The binder covers one face of a β-sheet, with its bordering loops and helical residues, on a DUF1488 family protein from Hyphomicrobiales. This surface mixes aliphatic side chains with polar and charged ones, many of them acidic.

Target sequence: MSENSPYPDCVKYHAENNSTIFAVTNDDGEVVAVHEVFLSSDAREVGRRTTGLPEEGFVRFRGVGPATIVKDEPEEGMRLWADTGREVWVDVTGIPDSASAAN

Starting design, a 93-residue minibinder: FKLIEYPPRSSELYIFVHKKNGRYRIRASDLGGNRAVVDVPSLDALKEVLREYVELARENRAMLMLFFHGNGNWEFEHFFADPEEVLSFVDRQ

A model of the two together, with the target as the first chain:
Amino acid sequence: MSENSPYPDCVKYHAENNSTIFAVTNDDGEVVAVHEVFLSSDAREVGRRTTGLPEEGFVRFRGVGPATIVKDEPEEGMRLWADTGREVWVDVTGIPDSASAAN
Amino acid sequence: FKLIEYPPRSSELYIFVHKKNGRYRIRASDLGGNRAVVDVPSLDALKEVLREYVELARENRAMLMLFFHGNGNWEFEHFFADPEEVLSFVDRQ
Repeated sequence: MSENSPYPDCVKYHAENNSTIFAVTNDDGEVVAVHEVFLSSDAREVGRRTTGLPEEGFVRFRGVGPATIVKDEPEEGMRLWADTGREVWVDVTGIPDSASAAN
Repeated sequence: FKLIEYPPRSSELYIFVHKKNGRYRIRASDLGGNRAVVDVPSLDALKEVLREYVELARENRAMLMLFFHGNGNWEFEHFFADPEEVLSFVDRQ
């Protein structure tokens, strides 16, 4: 965990798309998919999509103890991890794509 | 050397590169569900594969998104289909 980053290793902001990206990693630590949440200029969610093979892994928030599995809610998984410091993995396979990234 | 069936209406191509022990795995995906995996033994071979993906993106007028990571870290970069920009980024990793 880097002391210089407010975001965990699995989360990045993509400025050109104005989006939050959640990396899906397999057991070998390889990124196999991304789940992208597109934002309006007001920072409101306008859509999301998953690219790659999300069934091959989890969004993984590194923490203490055995992993708690969260289904389809990467933001809630991040909140749980941030609140508790416990390891949290998020399964994003059930999240449908919604709306165009351009909106 | 054809790694992806690239649909004409896809606007983006995602490339995931994983570096391990001097070798590289490239996972390519687009918004239409096309997927490919290639393993290469060296940086020079990686650059050859990436050049082919850049040309594929150009042919289909798609933007290319590159996600590069090594052991324990990842990052992403957004590139237009210009091989020198992609290769310059890879050299910095």

All structures and binding effects here are computed predictions, with no experimental measurement behind them.

## Variant 1: P7D

Binder P7 lies in a loop, and its contacts are unknown because the starting design cannot be placed reliably on the target. The P7D variant shows far better predicted binding and becomes the current lead. D7 makes no lasting contact with the target, so contacts do not explain the gain. Releasing proline's backbone constraint may help the binder adopt a suitable shape.

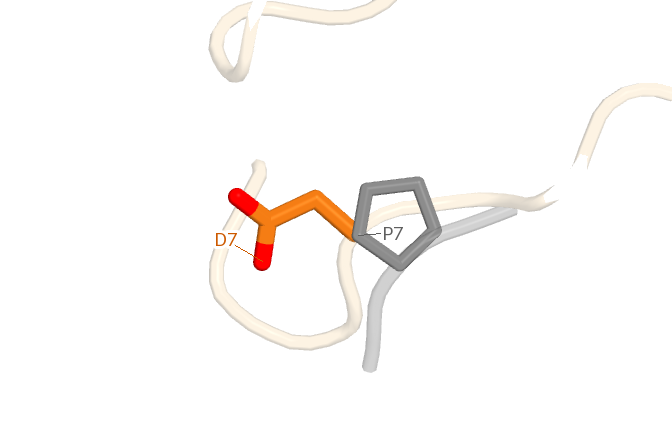
The P7D site, with no target residue near enough to draw; close-ups show the old side chain in gray, the new one in orange and target residues in blue. Each close-up shows one of several predicted models, with close polar atoms joined by dashes; the text follows the consensus of the predictions, so the two can differ.

## Variant 2: W74V

W74, on binder strand 5, hydrogen-bonds to the backbone of target D9 and lies against target C10, K12 and A23. Engineered into the current lead, W74V is predicted to loosen binding, and it is dropped. V74 touches only target V31. Valine has neither the indole's breadth nor its hydrogen-bond donor, which probably leaves this patch poorly covered.

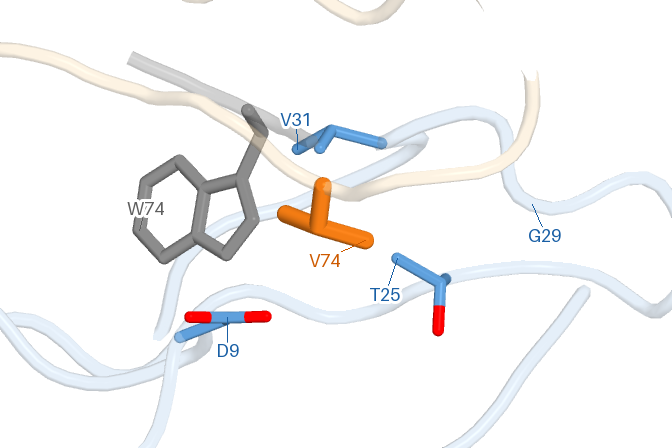
W74V, with the old binder laid onto the new pose, beside target D9, T25, G29 and V31.

## Variant 3: F67T

F67, on binder strand 4, rests against target V34. As long as F67T is included, the binder is expected to fall far short of the current lead. The variant has no dependable placement on the target. A small, partly polar threonine is probably a poor substitute for a phenyl ring on this hydrophobic stretch of sheet.

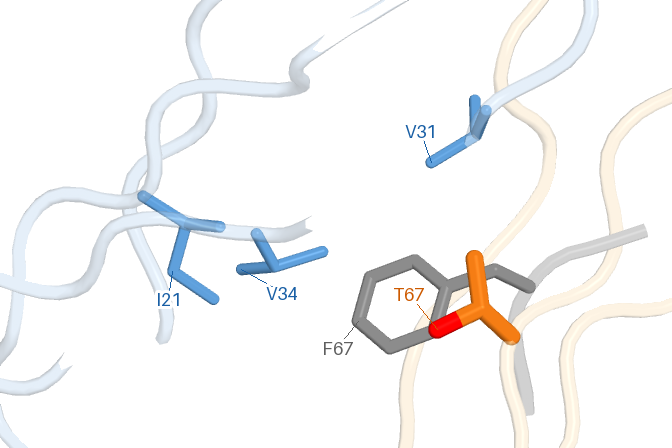
F67T with target I21, V31 and V34.

## Variant 4: L31E

Binder loop residue L31 leans on target R49. What L31E produces is much weaker predicted binding, so leucine stays. The modelled complex is too uncertain to assign contacts. Glutamate could in principle pair with arginine, but the result suggests that nonpolar contact with the arginine side chain, or leucine's role in shaping the loop, matters more.

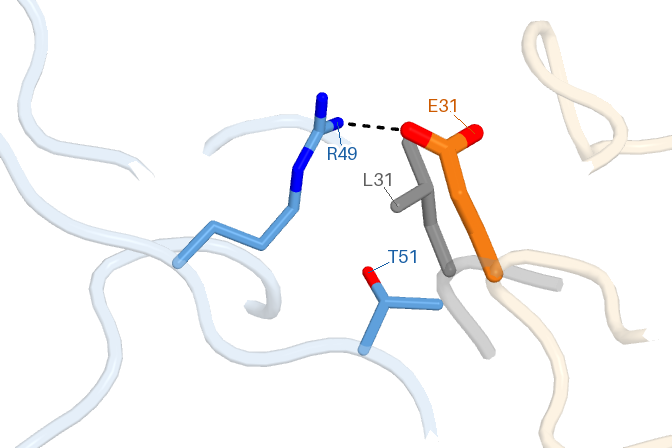
L31E with target R49 and T51.

## Variant 5: H18V

H18, on binder strand 1, contacts E30 in a target loop. The H18V mutant is expected to bind less avidly than the current lead and is set aside. V18 still meets target E30, and binder H69 now touches it too. A polar imidazole may simply be a better neighbour than valine for this acidic loop.

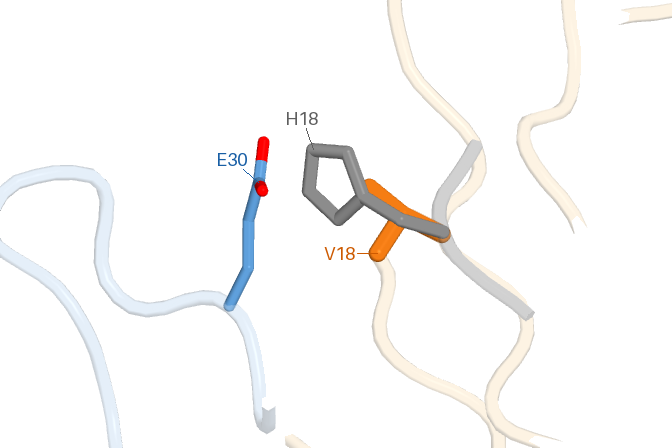
H18V beside target E30.

## Variant 6: L31D

This change puts aspartate in place of the binder loop leucine that lies against target R49. With L31D, the modelled binder appears to bind much less tightly than the current lead, and it settles into no clear position. The shorter acid fares like glutamate, suggesting that a nearby arginine is not enough to make negative charge useful here.

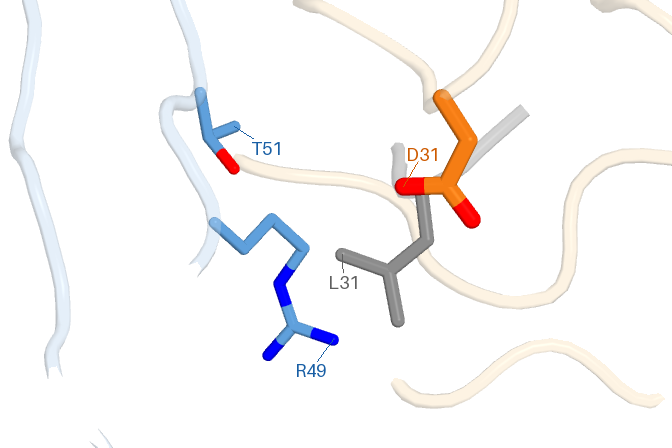
L31D with target R49 and T51.

## Variant 7: L31M

Methionine now replaces binder L31, the neighbour of target R49. The L31M variant shows far poorer predicted binding than the current lead, which keeps its leucine. No reliable arrangement of the complex emerges. Because methionine is also hydrophobic, charge alone cannot account for the results at this position; leucine's compact, branched shape is the likelier requirement.

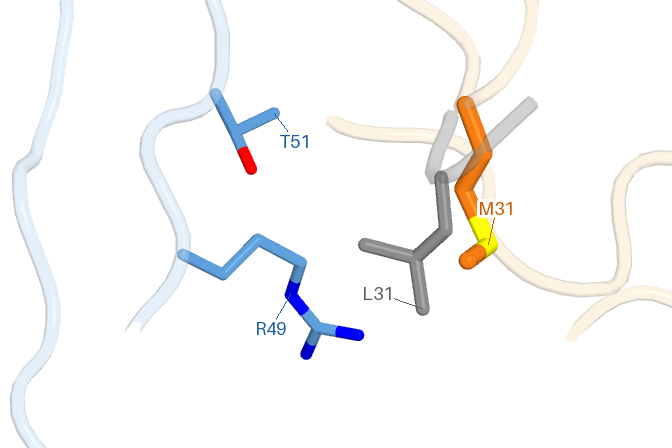
L31M with target R49 and T51.

## Variant 8: H78S and F80R

H78, on binder strand 5, only grazes target H14, while binder loop residue F80 has no consistent partner. Engineered into the current lead, H78S and F80R greatly tighten predicted binding, and both are carried forward.

S78 sits against target H14 and hydrogen-bonds to it, and R80 forms a salt bridge with target E16. Binder F16 loses contact with target V34. The small hydroxyl plausibly fits beside the imidazole while arginine complements the acidic edge, but neither change is tested alone, so the credit cannot be divided.

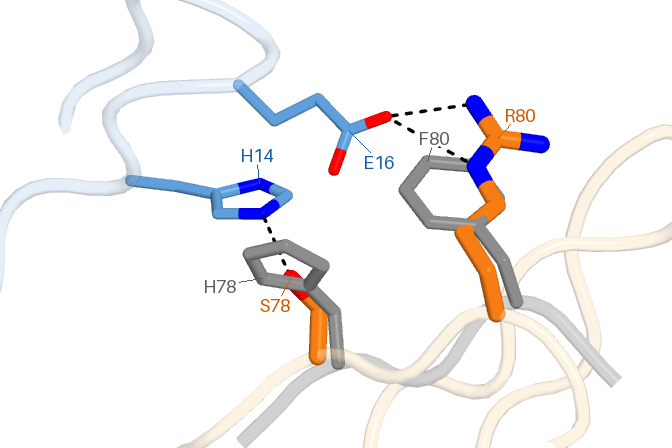
H78S and F80R with target H14 and E16.

## Variant 9: M65F

M65, on binder strand 4, also lies against target H14. As long as M65F is included, the binder is predicted to underperform the current lead by a wide margin. F65 still touches target H14, but binder M63 and S78 no longer nestle against it. The rigid ring probably crowds a cluster that flexible methionine can share.

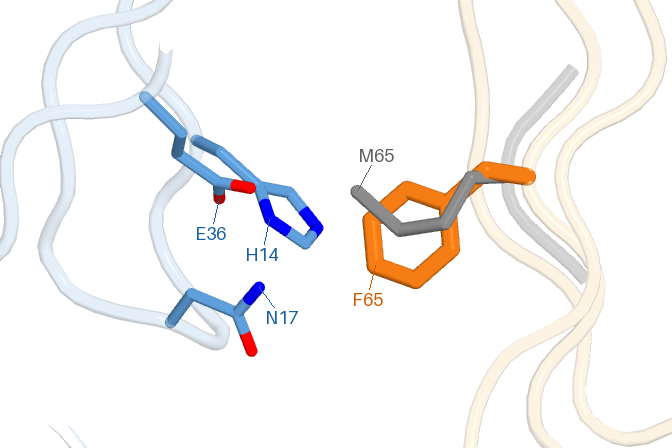
M65F with target H14, N17 and E36.

## Variant 10: L31M and S78M

In the current lead, L31 contacts target R49, and S78 touches and hydrogen-bonds to target H14. What L31M and S78M produce together is much weaker computed binding, and neither is kept.

M31 still meets target R49, while M78 lies against target H14 and E16 without the hydrogen bond. Binder M63 loses those same residues, and binder E12 loses its hydrogen bond to target N17. Binder F16 and R27 pick up target G52 and V32, respectively, suggesting a shifted interface. L31M is already unfavorable alone in variant 7, so the cost of S78M remains uncertain.

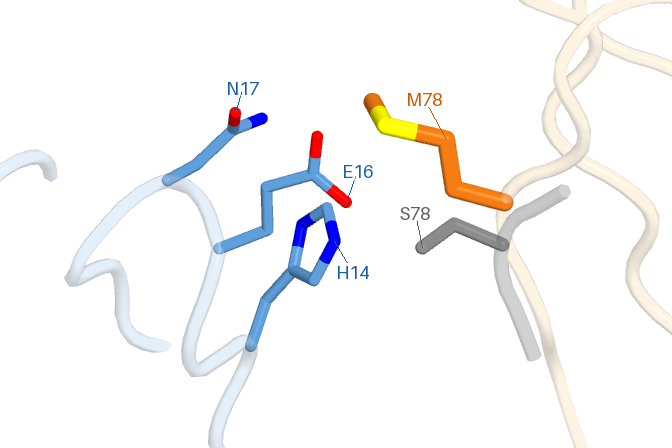
S78M with target H14, E16 and N17.

## Variant 11: F67W and R80M

Binder F67 covers target I21 and V34 in the current lead, and binder R80 pairs with target E16. The mutant carrying F67W and R80M is expected to bind far less avidly, so the lead stands.

W67 retains only target V34, with binder W74 taking up target I21, and M80 has no stable contact. Binder E12 moves away from target N17 and E36, and binder Y14 leaves target V34. An oversized ring and a missing salt bridge could each contribute; this variant does not separate them.

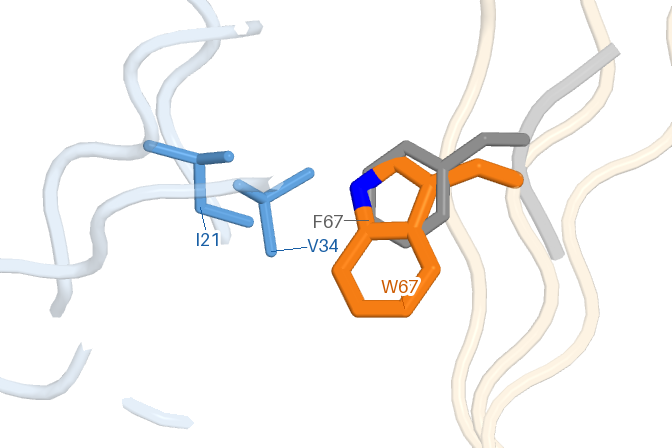
F67W with target I21 and V34.

## Variant 12: S11K

Binder loop residue S11 brushes N103 at the target's C-terminus. With S11K, the modelled binder appears to bind about as tightly as the current lead, and the change is not adopted. K11 finds no lasting partner, although binder F16 regains target V34. Position 11 seems too peripheral for the added charge to matter.

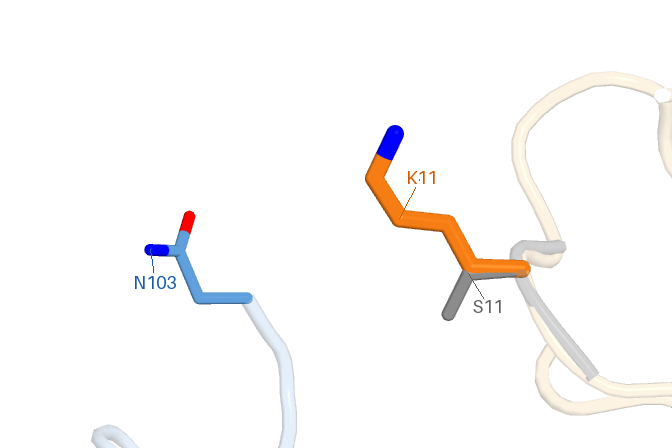
S11K beside target N103.

## Variant 13: F67V

Valine replaces the binder's F67 ring, which spans target I21 and V34. The F67V variant shows much poorer predicted binding than the current lead and is dropped.

V67 touches target V31 instead. Binder F16 gains target V32 and G52, and binder R27 gains target V32, while binder E12 leaves target N17 and E36 and binder L31 leaves target R49. Taken with F67T, this suggests that hydrophobicity alone is insufficient: phenylalanine's reach and flat shape may keep the surfaces aligned.

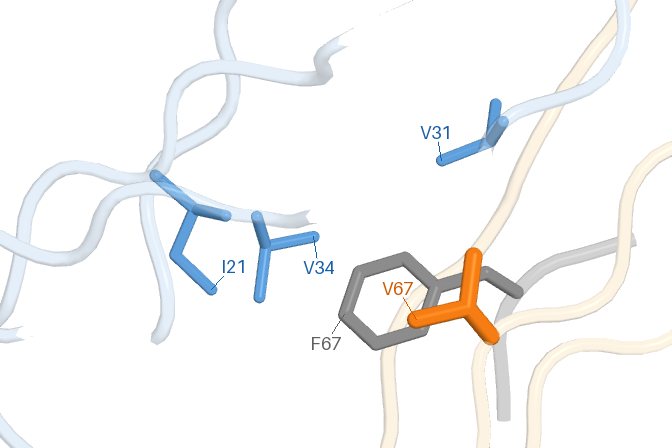
F67V with target I21, V31 and V34.

## Variant 14: R27E

R27, on binder strand 2, forms a salt bridge with target E30. Engineered into the current lead, R27E roughly preserves predicted binding, and arginine is retained. E27 only skims target L53. Binder F67 and H69 gain target V31 and E30, respectively, while binder W74 loses its hydrogen bond to the target D9 backbone. Either the salt bridge contributes little or the new packing offsets its loss.

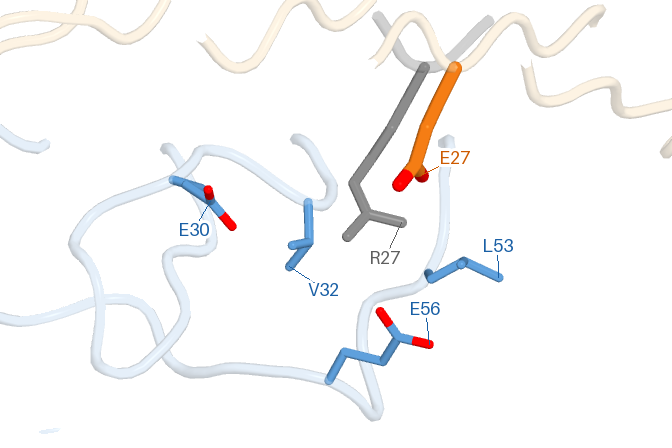
R27E with target E30, V32, L53 and E56.

## Variant 15: H69S

H69, on binder strand 4, rests on target G29 and hydrogen-bonds to its backbone. As long as H69S is included, the binder is predicted to outbind the current lead, and this variant takes its place.

S69 lies against target E30 and hydrogen-bonds to the backbone of target V31. Binder F16 also gains contact with target V32 and V34. The shorter side chain may let the target loop and adjoining strand settle closer while still satisfying a backbone polar group.

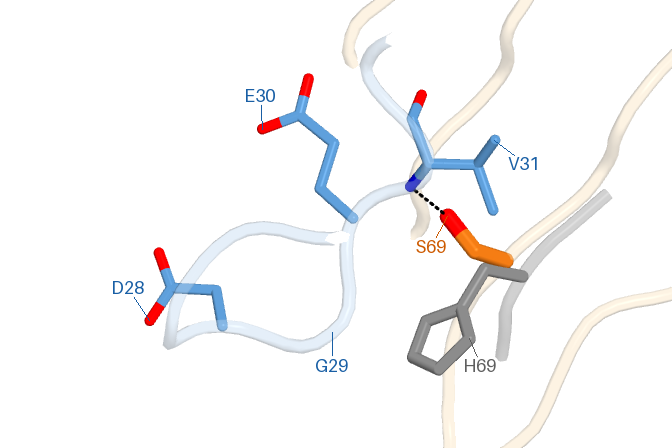
H69S with target D28, G29, E30 and V31.

## Variant 16: E12Q and K20N

Both changes fall on binder strand 1. E12 hydrogen-bonds to target N17 and pairs with target R49, but sits near the like-charged target E36; K20 forms a salt bridge with target D28. What E12Q and K20N produce is essentially unaltered predicted binding, so neither is carried forward.

Q12 keeps the hydrogen bond to target N17, while N20 has no regular partner. Relief of repulsion may balance the lost salt bridges, or those bridges may be worth little. Opposing effects of the two changes cannot be excluded.

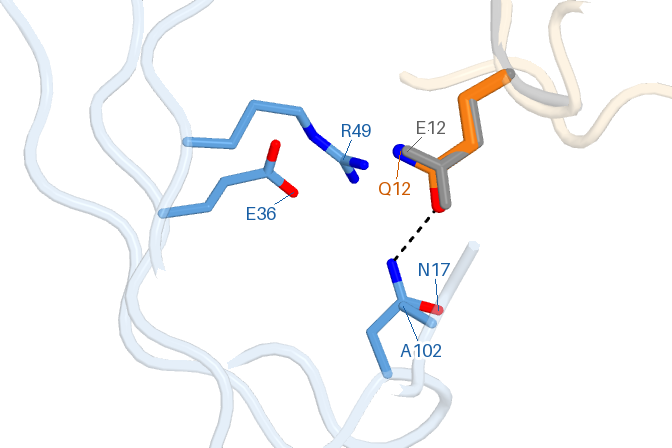
E12Q with target N17, E36, R49 and A102.

## Variant 17: E75S

E75, on binder strand 5, forms a salt bridge with target K12. The E75S mutant is expected to bind much as the current lead does, and glutamate stays. S75 makes only glancing contact with target K12. The ion pair probably adds little, as is common where water competes for both charges.

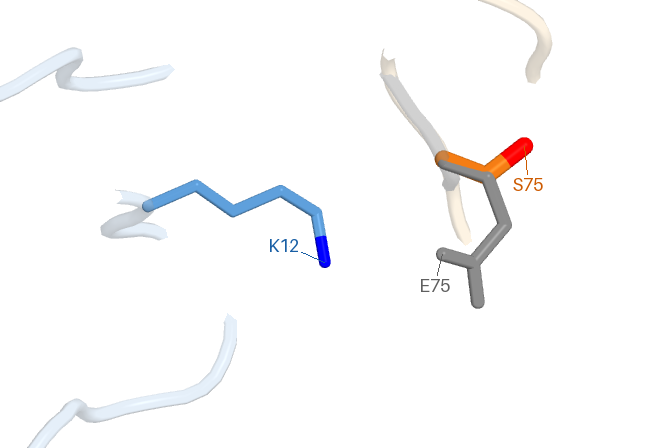
E75S beside target K12.

## The final design

Variant 15 is the best overall. It carries P7D, H69S, H78S and F80R, and its predicted binding is far better than that of the starting design.

Final sequence: FKLIEYDPRSSELYIFVHKKNGRYRIRASDLGGNRAVVDVPSLDALKEVLREYVELARENRAMLMLFFSGNGNWEFESFRADPEEVLSFVDRQ

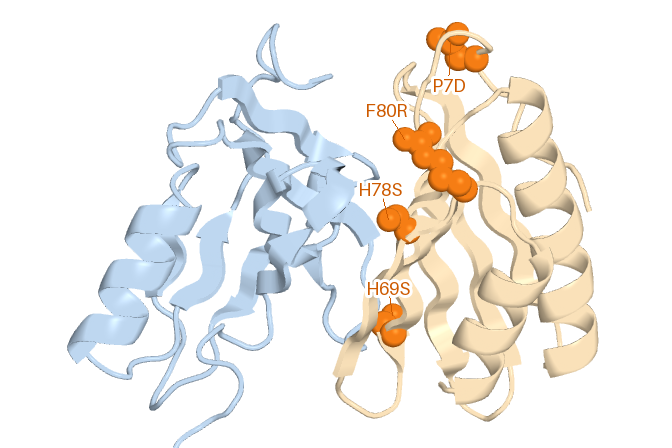
The whole final complex, with the target pale blue, the binder pale orange and side chains that differ from the start as orange spheres.

## What this target wants from a binder

The predictions favor a sheet that lays aromatic side chains across the target's strands. Binder F67 covers target I21 and V34, and binder W74 spans target C10, K12, A23 and V31 while hydrogen-bonding to the backbone of target D9. Binder Y14, F16 and F76 extend this surface, though they are not varied. Against target R49, leucine at binder position 31 is preferred to every alternative tried.

Around target H14 and E16, the favored arrangement is flexible methionine at binder position 65 with the combination of S78 and R80. Along the target loop from D28 to V31, it is histidine at binder position 18 and a small hydrogen-bonding serine at 69. Away from the interface, aspartate is strongly preferred to proline at binder position 7.

The predictions argue against small side chains at binder positions 67 and 74, phenylalanine at 65, valine at 18, and acids or methionine at 31. They also disfavor F67W combined with R80M. Charge changes are tolerated at binder positions 11, 27 and 75, and at 12 and 20 together, so side-chain fit and well-placed hydrogen bonds appear to matter more than most of the salt bridges examined.